The target is small ribosomal subunit protein bS6.

Target sequence: MRHYEVMVILDPDLEERAVSPLIETFLAVVRNGGGKVEKVDTWGRRRLSYEINKKPEGIYSVIDINATPDVVKELDRQLNLNESVLRTKVLRPETH

Starting minibinder: MSEAEKRMLKEYAFEIFSALEEMGNEELMAEGEELYSKLRYSEEAREKFIALREKVRRMKEAR

Here is the predicted structure of the unmutated complex.
């Protein structure tokens, strides 16, 4: 088990009420693989600095998990296949 | 780190990694990932990460 942070940018055209169910489908991938979801921090479209017009518009979310590398690989694969997921970045914060 | 600083660094991470992926800059992407892994423990890494954000912003503006 290792700690990962998964940064996700979702389609800005998603209805707000559709965001949580979509994220829950990805959390299920983690849990079904034996991982644990530590935190989900979903930001609104307007959470980022307004000074920078070059940032992609979207719904930003950070998902903190503890999982095996194989579970993270499967999660990343499923995220990249979903049409509502515009961008994904898997990061490893230092754990020791 | 304060909660405000943690939030700021995560916002910077979105900016940095999104821009570097768009540019296809693998060298700076690897640098950013290494710095990110040290943010909780290294003030020097935090300073470099903030500087990287500014460097990336200027690179995008030069397009």
């Amino acid at each position: 088990m290792r700690h990962y942070e998964v940064m996700v940018i979702l389609d800005p055209d998603l209805e707000e009420r559709a965001v949580s169910p979509l994220i829950e489908t990805f959390l299920a991938v983690v849990r079904n693989g034996g991982g644990k979801v530590e935190k989900v921090d979903t930001w609104g479209r307007r959470r980022l600095s307004y000074e920078i017009n070059k940032k992609p518009e979207g719904i930003y979310s950070v998902i903190d998990i503890n999982a095996t590398p194989d579970v993270v690989k499967e999660l990343d694969r499923q995220l990249n296949l979903n049409e509502s997921v515009l961008r994904t970045k898997v990061l490893r914060p230092e754990t020791h | 780190m304060s909660e405000a600083e943690k939030r700021m660094l995560k916002e910077y991470a979105f900016e940095i990694f999104s821009a570097l992926e768009e540019m296809g800059n693998e060298e700076l992407m690897a640098e950013g990932e290494e710095l990110y892994s040290k943010l909780r423990y290294s003030e020097e890494a935090r300073e470099k990460f903030i500087a990287l954000r500014e460097k990336v912003r200027r690179m995008k503006e030069a397009r």

All structures and changes in binding described here were computed, and none was checked by experiment.

## Mutant 1: E15P

With E15P in the binder's first helix, binding was predicted to weaken. Glu15 had only grazed the target's Ser49 and Ile52, whereas proline packed against Leu48 and Tyr50. Contacts elsewhere rearranged, with binder Ala13 leaving target Met7. Proline cannot donate a backbone hydrogen bond, so it may have strained the helix.

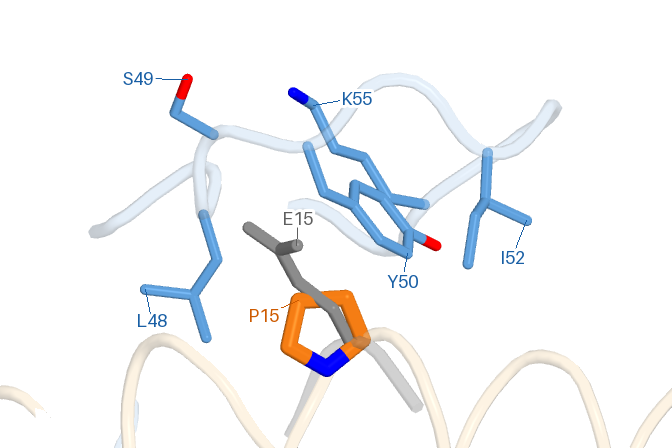
E15P near target Leu48, Ser49, Tyr50 and Ile52, with the old side chain gray, the new one orange and target residues blue. Only one of the repeated predictions is pictured each time, with dashes for its possible hydrogen bonds; the text follows the consensus of the predictions, so the two can differ.

## Mutant 2: F17D

Next came F17D, which tended to worsen modelled binding. Phe17, in the first helix, had rested against the target's Lys89 and Leu91. Aspartate formed salt bridges with Arg87 and Lys89 but lost Leu91, and the binder shifted, drawing its Glu11 and Phe14 off target Trp43. Charge pairing apparently could not replace the ring's hydrophobic packing.

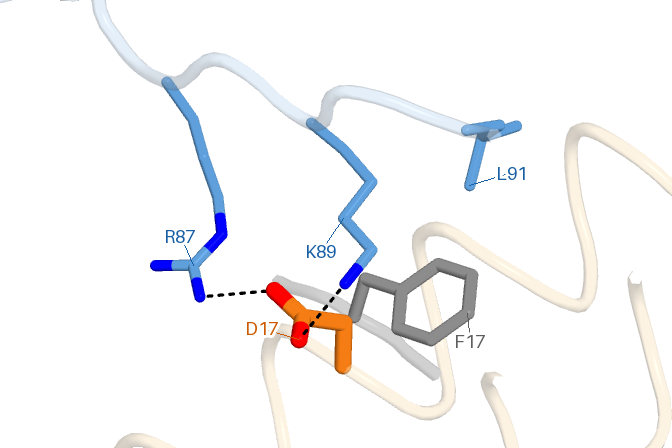
F17D with target Arg87, Lys89 and Leu91.

## Mutant 3: K60M

Predicted binding after K60M improved. In the third helix, Lys60 had merely brushed the target's Lys54, while methionine settled against Tyr50. A flexible, nonpolar chain suits an aromatic face, which probably outweighed the loss of binder Ser18's backbone hydrogen bond to target Arg87. This became the working design.

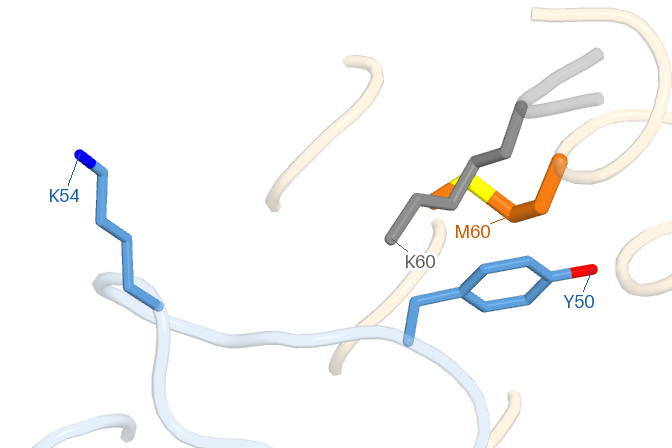
K60M with target Tyr50 and Lys54.

## Mutant 4: R7M and E11Q

Introduced together, R7M and E11Q lowered the computed affinity. Both first-helix positions still packed on the target's Trp43, but neutral glutamine gave up Glu11's salt bridge to target Arg46. That loss was a plausible cause, though neither mutation was tested alone.

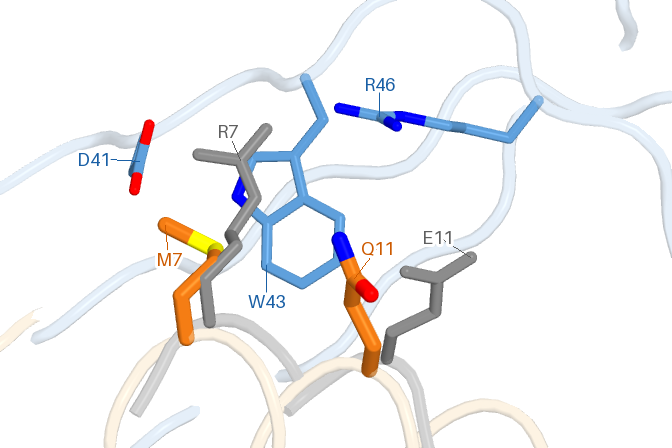
R7M and E11Q with target Asp41, Trp43 and Arg46.

## Mutant 5: E22K

The prediction for E22K was reduced affinity. Glu22, late in the first helix, had paired with the target's Arg87, while lysine made only glancing contact with Glu51. Binder Glu21 took over the salt bridge, so the trouble may have been the added positive charge near that arginine.

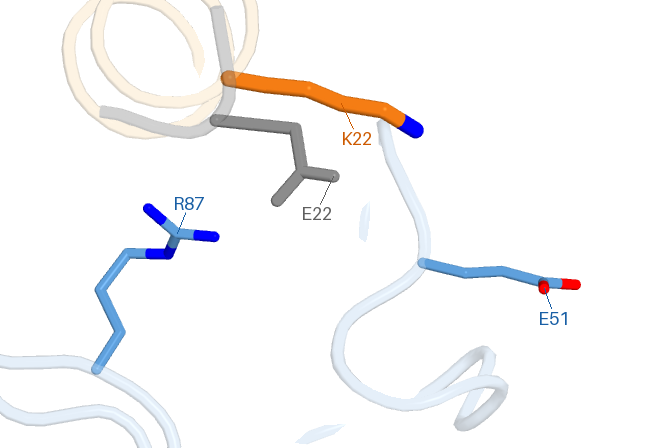
E22K with target Glu51 and Arg87.

## Mutant 6: R7Y

With R7Y, binding was expected to stay about the same. Tyrosine packed against the target's Trp43, as Arg7 had, and added a hydrogen bond to Arg46. Either side chain seemed adequate cover for the tryptophan, and the working design kept arginine.

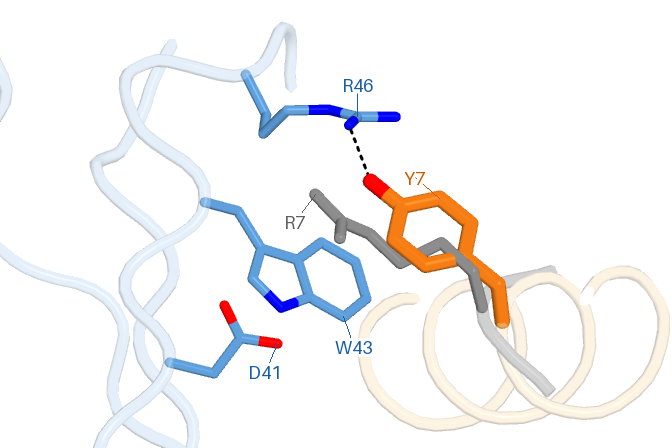
R7Y with target Asp41, Trp43 and Arg46.

## Mutant 7: M60E

M60E tended to weaken predicted binding. Glutamate still lay against the target's Tyr50, and binder Glu21 gained a salt bridge to target Arg87, so the contacts alone did not explain the decline. Since lysine had also trailed methionine, this spot probably preferred an uncharged, greasy side chain.

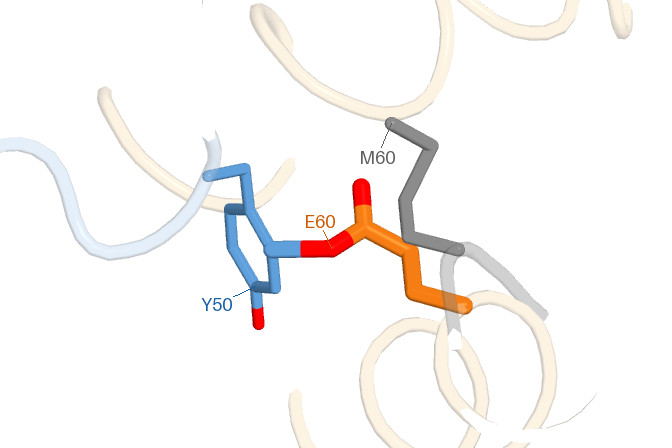
M60E with target Tyr50.

## Mutant 8: F14Y and Y36M

After F14Y and Y36M, modelled binding deteriorated sharply, and the binder could no longer be placed with confidence. Phe14 had nestled among the target's Met7, Ile9, Trp43, Tyr60 and Val62. Tyr36, in the second helix, had hydrogen-bonded to target Glu5 and packed against Met7, Leu91 and Pro93. An extra hydroxyl might not fit the first site, and methionine lacks the ring and hydroxyl used at the second. Either could have been responsible.

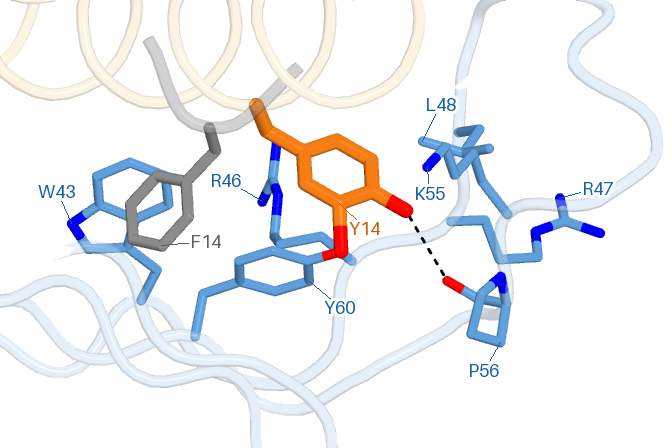
F14Y with nearby target residues, including Trp43, Arg46, Leu48 and Tyr60.

## Mutant 9: E11R and E61V

Combining E11R and E61V compromised the predicted affinity. Arg11 stayed on the target's Trp43 but replaced the salt bridge to Arg46 with a like charge. In the third helix, Glu61 had lacked a steady partner; valine reached target Glu51, while binder Met60 moved from target Tyr50 to Ile52. The charge reversal was a likely contributor, but was not isolated.

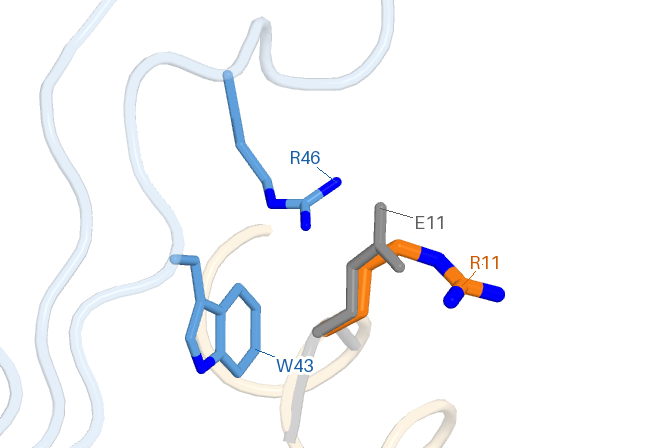
E11R with target Trp43 and Arg46.

## Mutant 10: S18M

S18M was computed to be roughly neutral for affinity. From the first helix, Ser18 had only skimmed the target's Ile9, Ile52 and Arg87. Methionine packed against Ile9 and Tyr50 and made a backbone hydrogen bond with the latter. There was evidently room for a larger residue, but filling it brought no clear gain, and serine stayed.

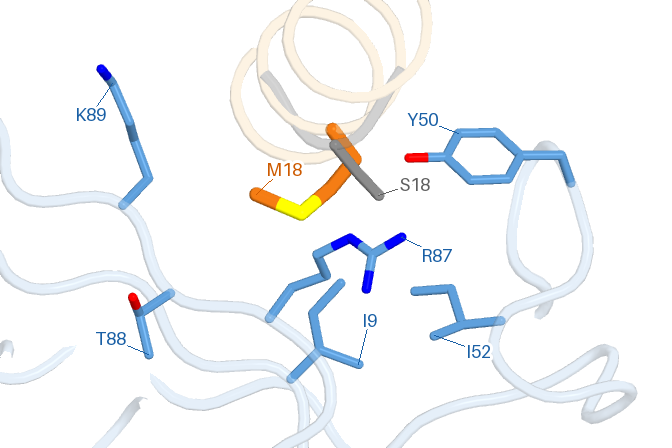
S18M with target Ile9, Tyr50, Ile52 and Arg87.

## Mutant 11: E61I

With E61I, binding would probably be much as before. Neither glutamate nor isoleucine held a lasting contact with the target, so the added hydrophobic surface seemed to go unused. The mutation was not kept.

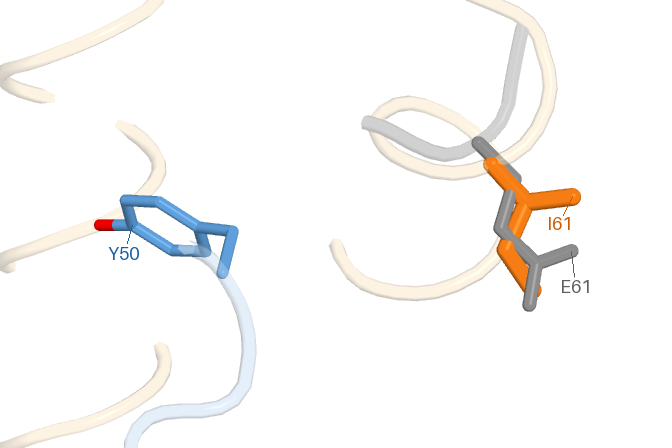
E61I with target Tyr50.

## Mutant 12: E33P and Y36R

The pair E33P and Y36R greatly worsened predicted binding and left no reliable model of the complex. Glu33 had formed a salt bridge with the target's Lys89, and Tyr36 had linked target Glu5 to the patch around Leu91. Proline may have disrupted the second helix, or arginine may have been a poor substitute for the ring; their effects could not be separated.

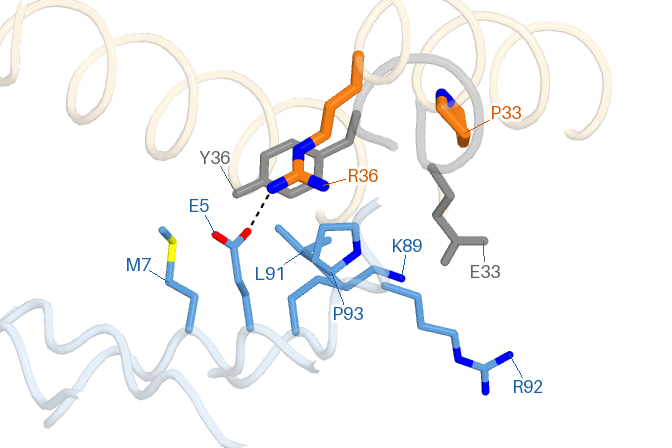
E33P and Y36R with target Glu5, Met7, Lys89, Leu91 and Pro93.

## Mutant 13: S18D

Computed binding after S18D declined. Unlike the loosely engaged serine, aspartate hydrogen-bonded to the target's Tyr50 and formed salt bridges with Arg87 and Lys89. However, binder Met60 lost its hold on Tyr50. That loss, or the cost of stripping water from a charged group, may have outweighed the new bonds.

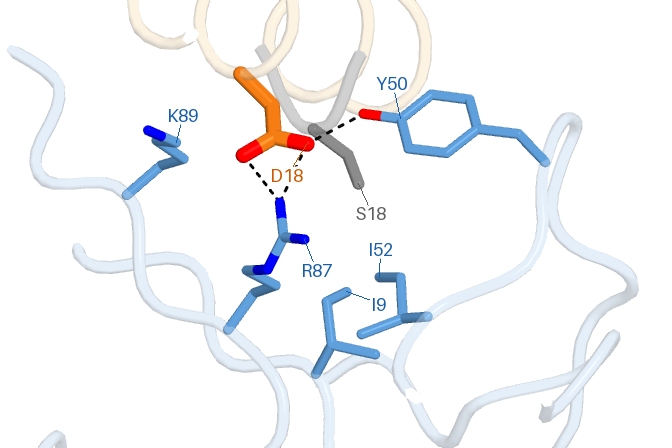
S18D with target Tyr50, Arg87 and Lys89.

## Mutant 14: S18P

S18P was predicted to reduce affinity severely, with no trustworthy binding arrangement found. Serine's light contacts with the target hardly accounted for so large a drop. More likely, proline distorted the helix that also carried the binder's Phe14 and Phe17.

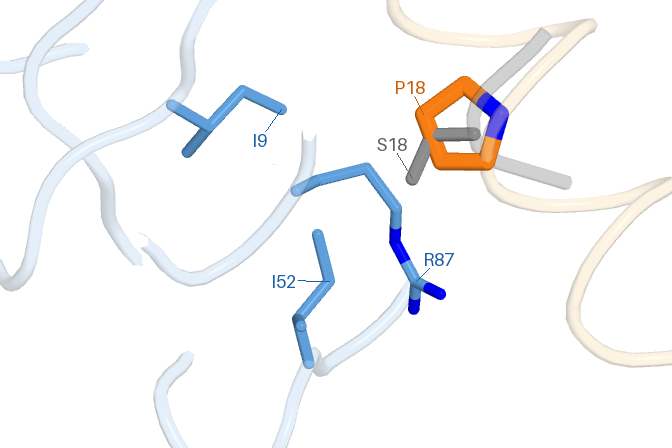
S18P with target Ile9, Ile52 and Arg87.

## Mutant 15: E21Y and E22Q

With E21Y and E22Q together, binding was expected to improve. Tyr21 packed against the target's Arg87 as glutamate had, but offered a ring, which can interact favorably with arginine's flat, charged tip. Gln22 gave up the salt bridge to Arg87 and lay against target Tyr50. Neither could be credited alone, and both entered the working design.

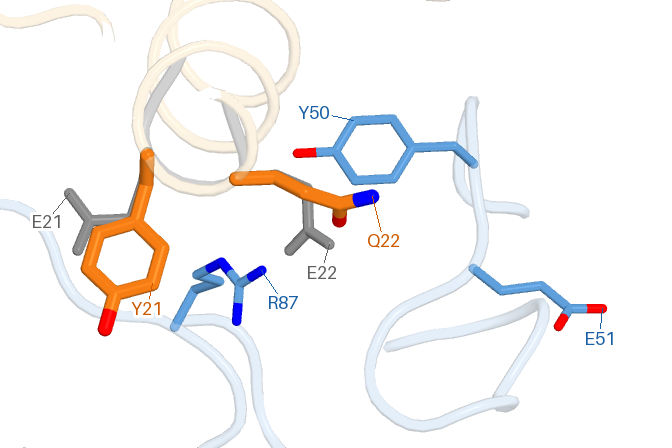
E21Y and E22Q with target Tyr50, Glu51 and Arg87.

## Mutant 16: S18N

S18N tended to strengthen modelled binding. In the updated working design, Ser18 had made a backbone hydrogen bond with the target's Tyr50. Asparagine hydrogen-bonded to both the Tyr50 backbone and Arg87 and packed against Ile52, while binder Gln22 gained a hydrogen bond to the backbone of target Glu51. An amide can donate and accept hydrogen bonds without a charge, which may explain why it helped where methionine and aspartate had not. It was kept.

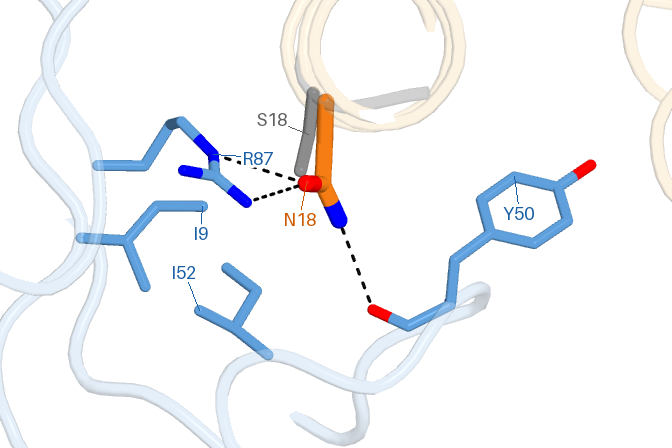
S18N with target Ile9, Tyr50, Ile52 and Arg87.

## What the predictions favored

The best design carried S18N, E21Y, E22Q and K60M. It had a confidently modelled interface and was predicted to bind far better than the starting minibinder.

Final sequence: MSEAEKRMLKEYAFEIFNALYQMGNEELMAEGEELYSKLRYSEEAREKFIALREKVRRMMEAR

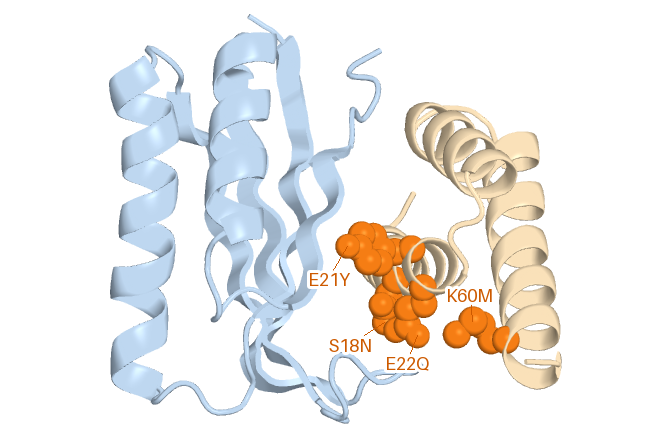
The final complex, with the target pale blue, the binder pale orange and side chains that differ from the start as orange spheres.

The predictions favored keeping the binder's aromatic core: Phe14 among the target's Met7, Ile9, Trp43, Tyr60 and Val62, Phe17 against Lys89 and Leu91, and Tyr36 beside Glu5 and Pro93. Binder Glu11 and Glu33 supplied acidic partners for target Arg46 and Lys89. Of these positions, only 17 was mutated alone.

Around the target's Tyr50 loop and Arg87, the models preferred uncharged binder residues: asparagine at 18, tyrosine at 21 paired with glutamine at 22, and methionine at 60. Positions 7 and 61 tolerated tyrosine and isoleucine, respectively. The predictions argued against proline within the contacting helices, aspartate at 17 or 18, lysine at 22 and either charge at 60, even when those changes created new salt bridges.